# An antibody Fv against an HTH dtxR-type domain-containing protein from Nitrososphaerota

Target sequence: MDILKEEALFVGTAEAEHVEMYLKAIWHIRERGEDVKISTIAKMLNIRKPSVFQMLKKLNAKDLVEYNKAGVTLTEEGEKIGSSMMRNSRLLGNLDG

Starting Fv, numbered sequentially along each chain: VH: QVQLVQSGAEVKKPGASVKVSCKASGYTFTDYWMHWVRQAPGQRLEWMGDIDPDFVLIGYNQKFKGRVTITRDTSASTAYMELSSLRSEDTAVYYCARQEHLAAGSWGQGTLVTVSS VL: DIVMTQSPLSLPVTPGEPASISCRSRQSLVYDPGKYALAWYLQKPGQSPQLLIYKVSNRASGVPDRFSGSGSGTDFTLKISRVEAEDVGVYYCFQLVNKESTFGGGTKLEIK

Co-folded model of the target and the binder:
């Protein structure tokens, strides 16, 4: 509990936005029918490859993604969060429209 | 043109080690996983391991784990596979192959390693 | 590791006739929803293996259209619509879905 609260204080909304940013990028590349490579994520997000790799390690530690020779893939939990995240994005757009 | 040029044939005694090199050209070495595959005379292809040369992520076939070490030198665009504690059963042609399209797409010419008393 | 079983082990074929080679995996080769990482290779006598088909059904550059691949899940097939003398060699299926990649045992295609 203390670790979670301390992380929320120092990385709170910014960390959640980074997680969302990466999951959205992975989802979009996959929707385009492309293999999800570190270089593609880096180009899409305008971020250097080492930084993408470090974030993928954090996402893997959270059981959201895997990175291996098959590329970057979503775990079962990553699929759940990604699908919910994309549904909410589209719902909010419809409500505004 | 993608080229993978491997080191020359080697003859070794049982218990020795061998290190096969694979020099890549015609592409950005760090952008592609590299695979190592061997084939004993008259036998099937056998995957040994692979490496992401950018981040040094390495996978090994458990059959060889503990005897196989895969490395690379990015400044030389070269991958290496070292097999230790050689046995006569390790006599084989050893290949490197660049990953493309989730497959081993471009192959080196092969390196014959002969292990004999 | 994912065991890959090919059949037949030996395939004598009359030139001009079709050929079919099966590859069956013990586990699904899915790497992404609806996508499978299954490749086919030909190793001609005395040569390095060459990629024929990647991702189940995509022909590699320079591979004649008489070669086609199909399948899903755990069951995959390579077909040659009309076998030619240059097609002689050993055919392998290959997967890299999980940490340990594996080849099938091979199918030797011969002209009879």
């Amino acid at each position: 509990m203390d670790i979670l609260k301390e992380e929320a204080l120092f990385v709170g909304t910014a960390e959640a936005e980074h997680v969302e940013m990466y999951l959205k990028a992975i989802w979009h590349i996959r929707e385009r029918g492309e293999d999800v490579k570190i270089s593609t994520i880096a180009k899409m997000l305008n971020i250097r490859k080492p930084s993408v790799f470090q974030m993928l390690k954090k996402l893997n530690a959270k059981d959201l993604v895997e990175y291996n020779k098959a590329g970057v893939t979503l775990t079962e939990e990553g699929e759940k969060i990604g699908s919910s995240m994309m549904r909410n994005s589209r719902l909010l757009g419809n409500l505004d429209g | 043109q993608v080229q993978l040029v491997q080191s020359g044939a080697e003859v070794k005694k049982p218990g020795a080690s061998v290190k096969v090199s694979c020099k890549a050209s015609g592409y950005t070495f760090t952008d592609y996983w590299m695979h190592w595959v061997r084939q004993a005379p008259g036998q099937r292809l056998e995957w040994m391991g692979d490496i992401d040369p950018d981040f040094v992520l390495i996978g090994y076939n458990q059959k060889f784990k503990g005897r196989v070490t895969i490395t690379r030198d990015t400044s030389a665009s070269t991958a290496y596979m070292e097999l230790s504690s050689l046995r006569s059963e390790d006599t084989a042609v050893y290949y490197c192959a660049r990953q493309e399209h989730l497959a081993a797409g471009s192959w080196g010419q092969g390196t014959l390693v002969t292990v004999s008393s | 590791d994912i065991v890959m079983t090919q059949s037949p082990l030996s395939l004598p074929v009359t030139p001009g006739e079709p050929a079919s080679i099966s590859c069956r995996s013990r586990q699904s080769l899915v790497y992404d929803p609806g996508k499978y990482a299954l490749a086919w290779y030909l190793q001609k006598p005395g040569q390095s293996p060459q990629l024929l088909i990647y991702k189940v059904s995509n022909r590699a550059s320079g591979v004649p259209d008489r070669f086609s691949g199909s399948g899903s899940g755990t069951d995959f097939t390579l077909k040659i619509s009309r076998v030619e003398a240059e097609d002689v060699g050993v055919y392998y299926c290959f997967q890299l879905v999980n940490k340990e990649s594996t080849f099938g045992g091979g199918t030797k295609l011969e002209i009879k």

All structures and binding effects here are computed predictions, and however plausible, none has been measured.

## Around target Lys49 and Lys69

Q: What do heavy-chain D50S and F55T do together with light-chain L96Q and K99L?

A: They are predicted to be strongly deleterious, so the starting design stays. Heavy-chain Ser50 gives up the salt bridge to target Lys69. Heavy-chain Phe55 in CDR-H2 covers target Ile38, Lys49, Pro50 and Phe53, whereas threonine reaches only Phe53. Both light-chain replacements keep their Lys69 contacts, so the lost charge pair and aromatic surface are the likelier causes.

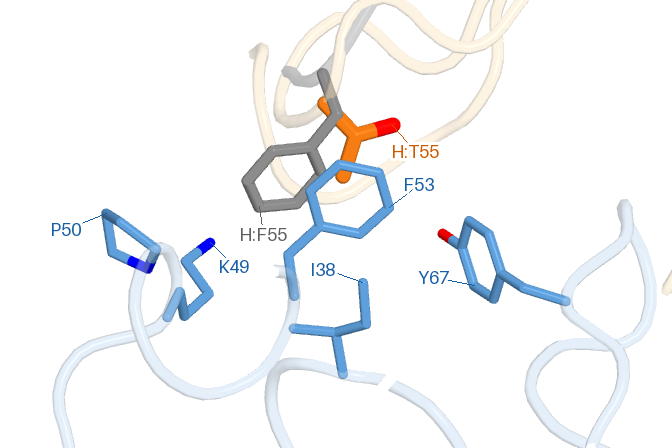
Heavy-chain F55T beside target Ile38, Lys49, Pro50 and Phe53, with the old side chain gray, the new one orange and target residues blue. Here and below, any dashes link polar atoms that lie close in one sampled model; some don't hold up in repeat predictions, and the text doesn't count them.

Q: How do heavy-chain D54E and E100D fare with light-chain N98D?

A: This trial is predicted to be beneficial and becomes the best design so far. Heavy-chain Glu54 keeps the salt bridge to target Lys49 and also lies against it. Heavy-chain Asp100 comes near the like-charged target Asp35, while light-chain Asp98 only grazes target Lys69. New hydrogen bonds join heavy-chain Trp33 to target Tyr67, the heavy-chain His101 backbone to target Asp35, and light-chain Lys35 to the target Arg30 backbone. No single change can be credited.

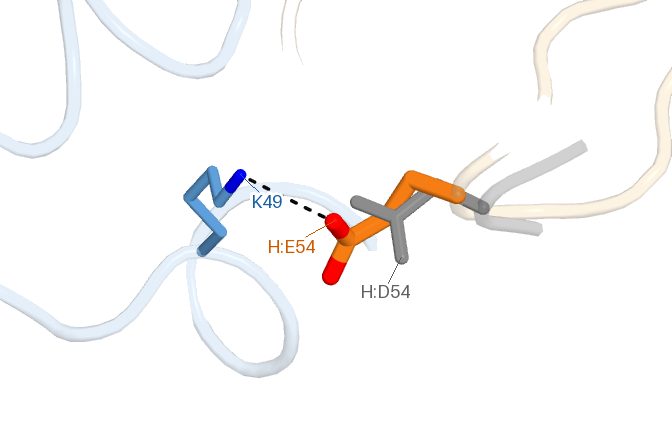
Heavy-chain D54E beside target Lys49.

Q: What follows from heavy-chain D31Y and L102P with light-chain K55M and K99R?

A: The set is predicted to be strongly deleterious and is discarded. Salt bridges vanish between heavy-chain Asp31 and target Lys49, and between light-chain Lys55 and target Asp35. Heavy-chain Pro102 loses the leucine's packing on target Asp35 and Ala70. Light-chain Arg99 adds a hydrogen bond to the target Tyr67 backbone, apparently too little to compensate.

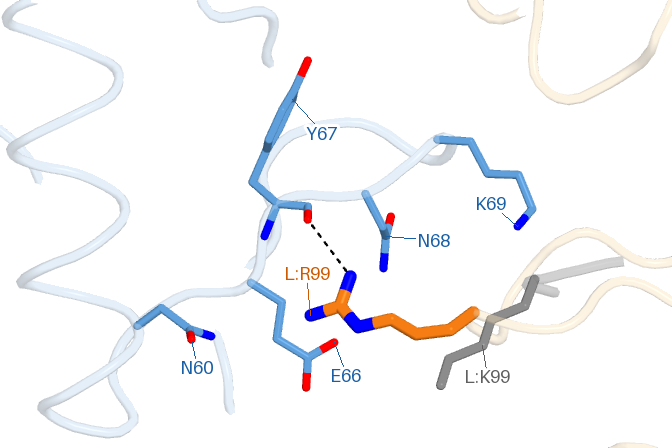
Light-chain K99R near target Tyr67, Asn68 and Lys69.

Q: What is the effect of heavy-chain H35D with light-chain Y31F and L96F?

A: It is predicted to be strongly deleterious, and none is kept. Heavy-chain Asp35 gains a salt bridge to target Lys69, and both new phenylalanines reach target Ala70. However, hydrogen bonds to target Asp35 and the Arg30 backbone disappear. The contacts do not clearly explain so large a drop, though another acid near heavy-chain Asp50 might crowd the site with charge.

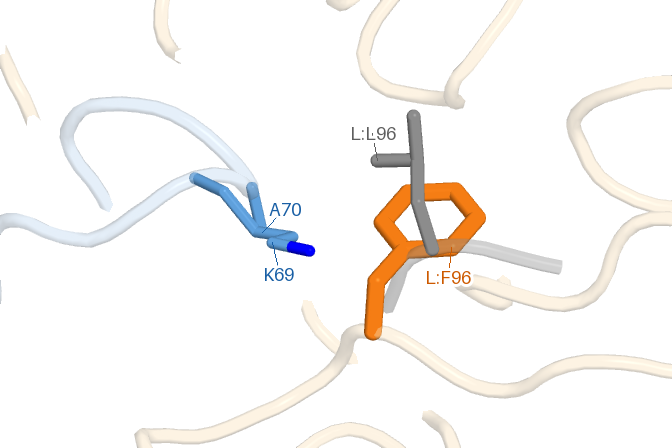
Light-chain L96F beside target Lys69 and Ala70.

## Target Arg30 and Tyr67

Q: How does the design respond to heavy-chain L102A and A104L with light-chain D32R?

A: These changes are predicted to be strongly deleterious and are dropped. No reliable bound arrangement emerges, so new contacts cannot be read. Light-chain Asp32 had paired with target Arg30, which an arginine might repel, and alanine shortens the heavy-chain Leu102 side chain that rested on target Asp35 and Ala70.

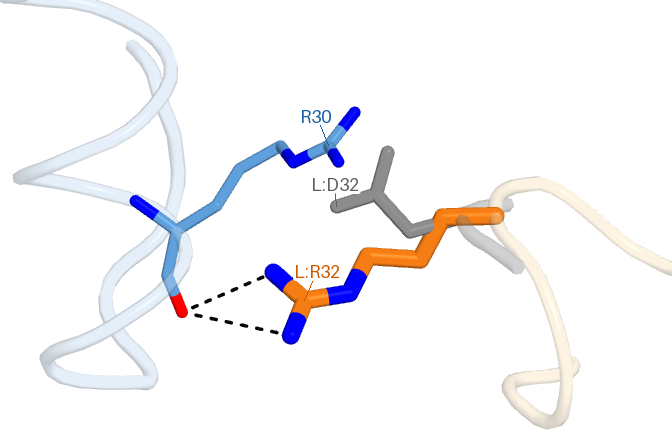
Light-chain D32R with target Arg30.

Q: What happens with heavy-chain W33V and light-chain D32E and K35Y?

A: The trial is predicted to be plainly deleterious and is set aside. Heavy-chain Trp33 in CDR-H1 spans target Tyr67, Asn68 and Lys69 and hydrogen-bonds to Tyr67; the much smaller valine holds none of them. Light-chain Glu32 keeps both the salt bridge to target Arg30 and the unfavorable closeness to Glu79. Light-chain Tyr35 loses the bond to the target Arg30 backbone.

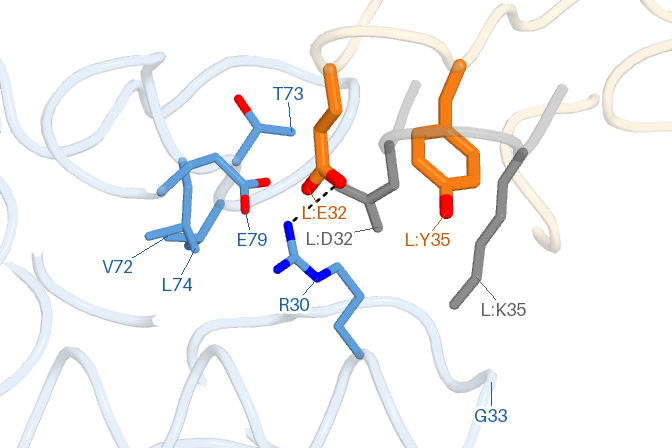
Light-chain D32E and K35Y near target Arg30, Thr73 and Glu79.

Q: What comes of heavy-chain D52L with light-chain D98L, K99Q and E100Y?

A: The combination is predicted to be strongly deleterious and goes no further. Heavy-chain Leu52 touches target Tyr67 but cannot hydrogen-bond through its side chain as aspartate did. Heavy-chain Trp33 also loses target Tyr67 and Asn68, and light-chain Gln99 lacks the backbone bond to target Lys69. The polar network along this target strand appears to loosen.

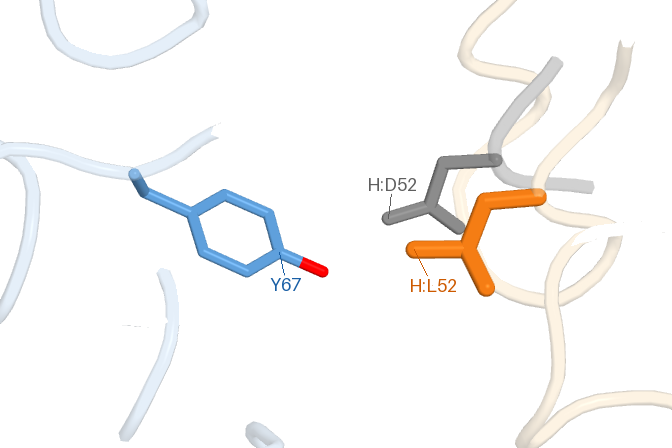
Heavy-chain D52L beside target Tyr67.

Q: How does heavy-chain G105A fare with light-chain D32S, K35E and K99I?

A: Together they are predicted to be beneficial, and all join the best design so far. Light-chain Ser32 in CDR-L1 trades the salt bridge to target Arg30 for a hydrogen bond, removing a negative charge near target Glu79, which may help. Light-chain Ile99 keeps the backbone bond to target Lys69, a contact that needs no lysine side chain. Light-chain Glu35 gives up its bond to the target Arg30 backbone, and heavy-chain Ala105 makes no lasting contact. Elsewhere, heavy-chain Tyr32 bonds to target Lys37, and the light-chain Asp98 backbone to target Lys69.

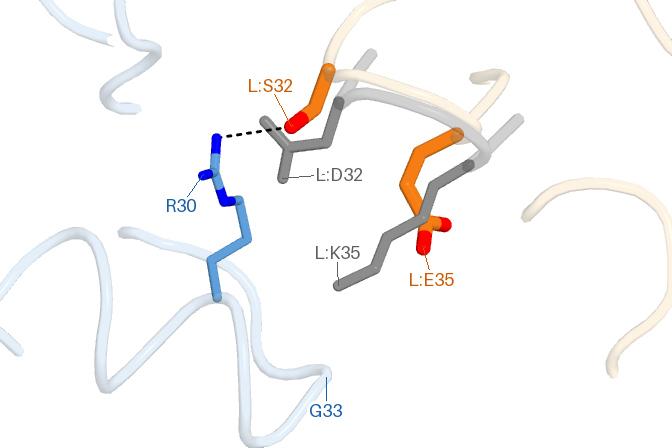
Light-chain D32S and K35E near target Arg30 and Gly33.

## The target Lys69–Ala70 loop and its surroundings

Q: What do light-chain P33L, L96M and D98Q do?

A: They are predicted to be strongly deleterious and are not retained. Light-chain Leu33 loses the proline's contact with target Glu79, and light-chain Gln98 loses the backbone bond to target Lys69, although light-chain Met96 still lies against that lysine. These losses seem modest for the outcome; removing proline may also loosen CDR-L1.

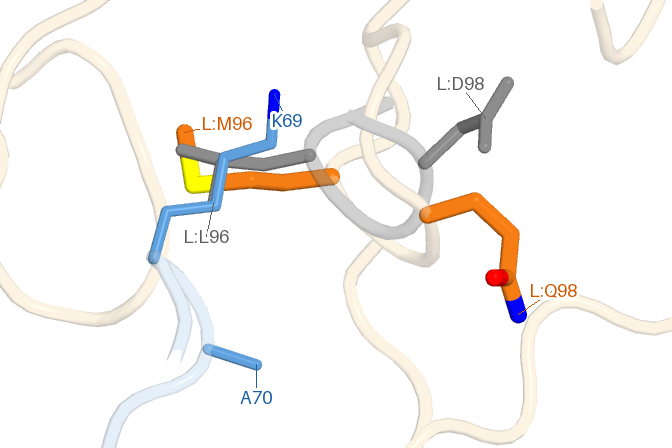
Light-chain L96M and D98Q beside target Lys69 and Ala70.

Q: What results from heavy-chain Q99R and L102F with light-chain Y31F?

A: This trial is predicted to be strongly deleterious, leaving the best design so far unchanged. The complex cannot be modelled with confidence. Heavy-chain Gln99 had hydrogen-bonded to the target Lys69 backbone, and heavy-chain Leu102 had rested on target Ala70. Larger residues may not fit there, and arginine could bring positive charge close to the target lysine.

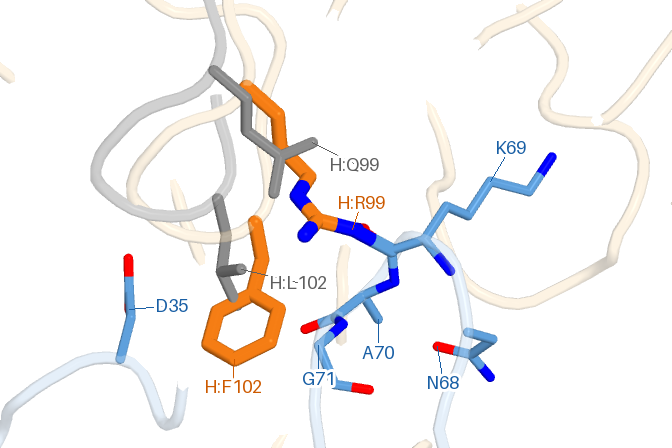
Heavy-chain L102F and Q99R near target Asp35, Lys69 and Ala70.

Q: What happens with heavy-chain A104P and light-chain V30L and A60F?

A: These changes are predicted to be beneficial and enter the best design so far. None of these positions steadily touches the target, before or after. Packing appears between heavy-chain Glu54 and target Lys49, heavy-chain Leu102 and target Asp35, and light-chain Leu96 and target Ala70, while the recently gained bonds from heavy-chain Tyr32 and light-chain Asp98 lapse. The effect is probably indirect, perhaps through loop shape, since proline restricts the CDR-H3 backbone.

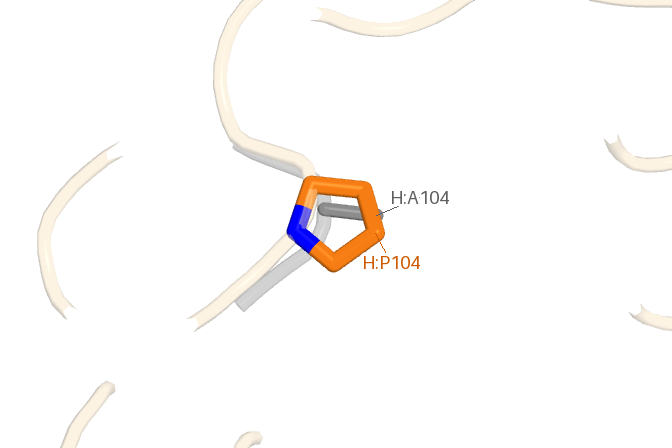
Heavy-chain A104P, with no target residue close enough to be drawn.

## The heavy-chain CDR-H2 face and its neighbors

Q: How do heavy-chain E54D, F55L and L102A fare with light-chain P33R?

A: The set is predicted to be strongly deleterious and is discarded. Heavy-chain Asp54 preserves the contacts with target Lys49, but heavy-chain Leu55 keeps only target Pro50 and Phe53, and heavy-chain Ala102 only target Ala70. Light-chain Arg33 contacts target Glu76 instead of Glu79, and heavy-chain Trp33 loses target Tyr67 and Asn68. Smaller hydrophobic side chains seem to fill this surface less well.

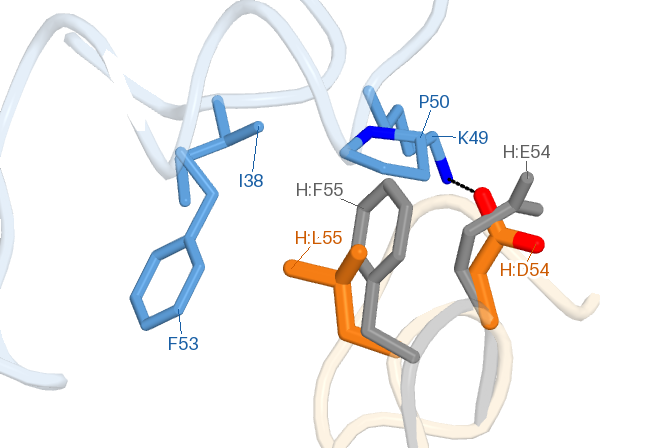
Heavy-chain F55L and E54D near target Ile38, Lys49, Pro50 and Phe53, with the old binder laid onto the new pose.

Q: What is the effect of heavy-chain D50E with light-chain Y31F and L96P?

A: It is predicted to be strongly deleterious, so none is carried forward. Heavy-chain Glu50 still forms the salt bridge to target Lys69. Light-chain Phe31 and Pro96 both lose target Ala70, however, and the proline scarcely reaches Lys69. Preserving the charge pair seems insufficient when the packing around it thins.

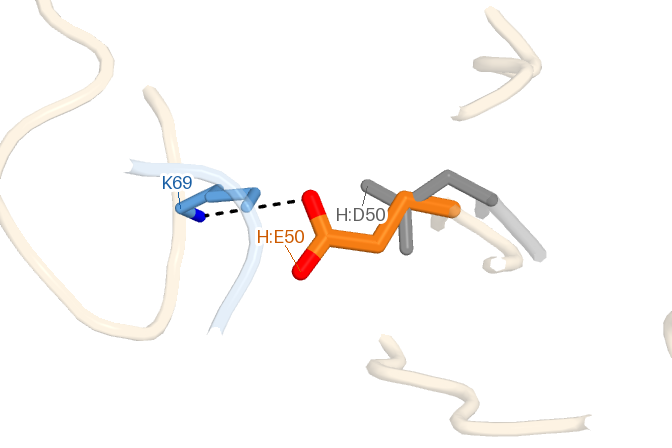
Heavy-chain D50E beside target Lys69.

Q: What follows from heavy-chain W33Y, D52E and P104L with light-chain S32R?

A: The combination is predicted to be strongly deleterious and is dropped. Heavy-chain Tyr33 keeps target Asn68 and Lys69 and bonds to the latter's backbone, but neither it nor heavy-chain Glu52 hydrogen-bonds to target Tyr67. Even similar side chains may miss the required geometry. Light-chain Arg32 bonds to the target Glu34 backbone instead of Arg30, and heavy-chain Leu104 remains out of contact.

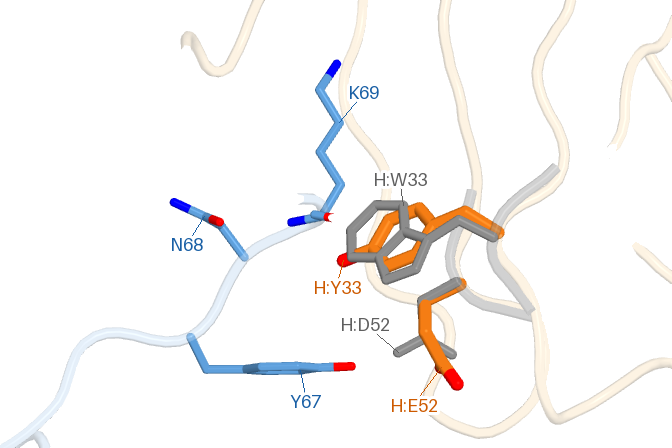
Heavy-chain W33Y and D52E beside target Tyr67, Asn68 and Lys69.

Q: What do heavy-chain F55I and L57M do with light-chain S101A?

A: They are predicted to be strongly deleterious and are not kept. No dependable placement on the target is found. The changes remove the heavy-chain Phe55 ring from the patch around target Phe53, alter heavy-chain Leu57 against target Tyr67, and delete the light-chain Ser101 hydroxyl that bonded to target Lys69. Any of these could contribute.

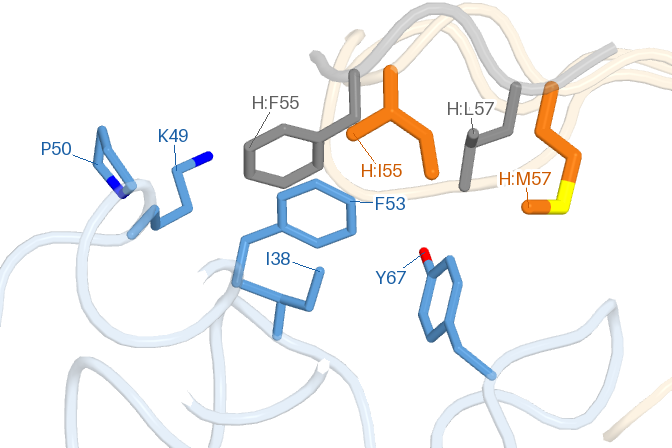
Heavy-chain F55I and L57M near target Ile38, Pro50, Phe53 and Tyr67.

## Target Asp35 and Lys69

Q: How does the design respond to heavy-chain D52M and L102K with light-chain K55H?

A: This trial is predicted to be strongly deleterious and is set aside. Heavy-chain Lys102 gains a salt bridge to target Asp35 and a bond to the Ala70 backbone, but light-chain His55 loses the existing Asp35 salt bridge. Heavy-chain Met52 and Trp33 both lose their bonds to target Tyr67. The losses appear to outweigh the new polar contacts.

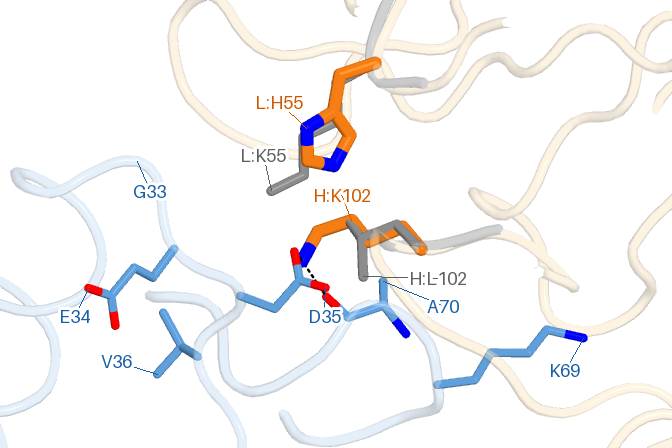
Heavy-chain L102K and light-chain K55H near target Asp35 and Ala70.

Q: What comes of heavy-chain D50L and H101N with light-chain L96V?

A: The changes are predicted to be strongly deleterious and are not retained. Heavy-chain Leu50 touches target Lys69 but cannot balance its charge, a likely cost. The shorter light-chain Val96 no longer reaches target Ala70. Heavy-chain Asn101 keeps the backbone bond to target Asp35.

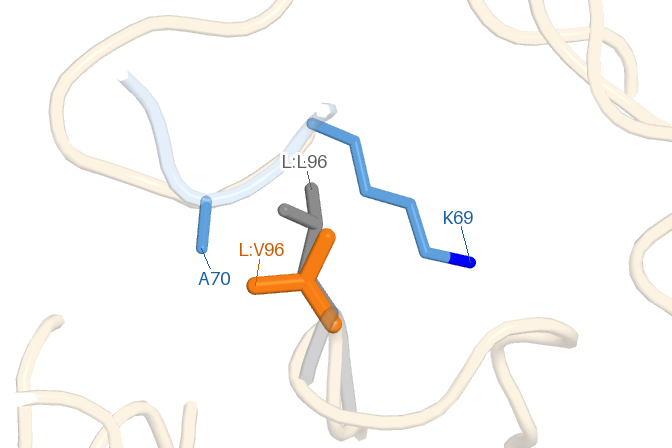
Light-chain L96V beside target Lys69 and Ala70.

## The whole interface

The best design overall is the one produced by heavy-chain A104P with light-chain V30L and A60F. It also carries heavy-chain D54E, E100D and G105A and light-chain D32S, K35E, N98D and K99I. It is predicted to be a large improvement on the start, and its interface is modelled with confidence.

Final sequence: VH: QVQLVQSGAEVKKPGASVKVSCKASGYTFTDYWMHWVRQAPGQRLEWMGDIDPEFVLIGYNQKFKGRVTITRDTSASTAYMELSSLRSEDTAVYYCARQDHLAPASWGQGTLVTVSS VL: DIVMTQSPLSLPVTPGEPASISCRSRQSLLYSPGEYALAWYLQKPGQSPQLLIYKVSNRFSGVPDRFSGSGSGTDFTLKISRVEAEDVGVYYCFQLVDIESTFGGGTKLEIK

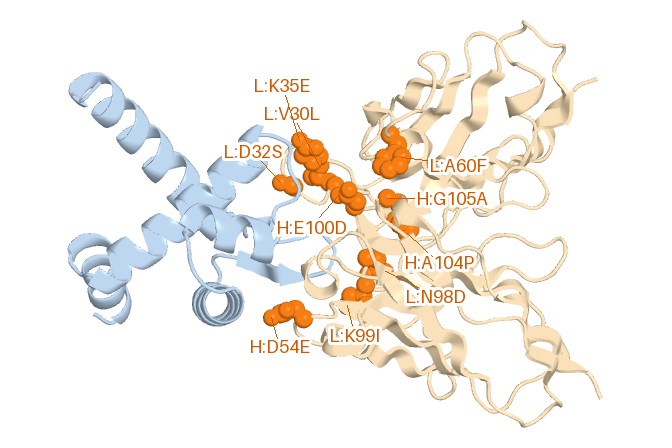
The final complex, with the target pale blue, the binder pale orange and side chains that differ from the start as orange spheres.

## What this target wants from a binder

Because changes came in groups, preferences at single positions are inferences. The predictions favor surrounding target Lys69 with an acid at heavy-chain 50, hydrogen bonds from heavy-chain Gln99, light-chain Ser101 and the light-chain 99 backbone, and packing from light-chain Leu96. Target Tyr67 is best served by hydrogen bonds from heavy-chain Trp33 and Asp52, with heavy-chain Leu57 alongside.

On the helical patch, they favor acids at heavy-chain 31 and 54 for target Lys49, and the broad ring of heavy-chain Phe55 across target Ile38, Pro50 and Phe53. Target Asp35 pairs with light-chain Lys55, while heavy-chain Leu102 and light-chain Tyr31 cover target Ala70. Near target Arg30 and Glu79, the favored design has a small, neutral light-chain Ser32 followed by Pro33.

The predictions argue against shrinking the aromatic anchors, removing the salt bridges to target Lys49, Lys69 or Asp35, placing arginine opposite target Arg30, or trading the Tyr67 hydrogen bonds for extra contacts elsewhere.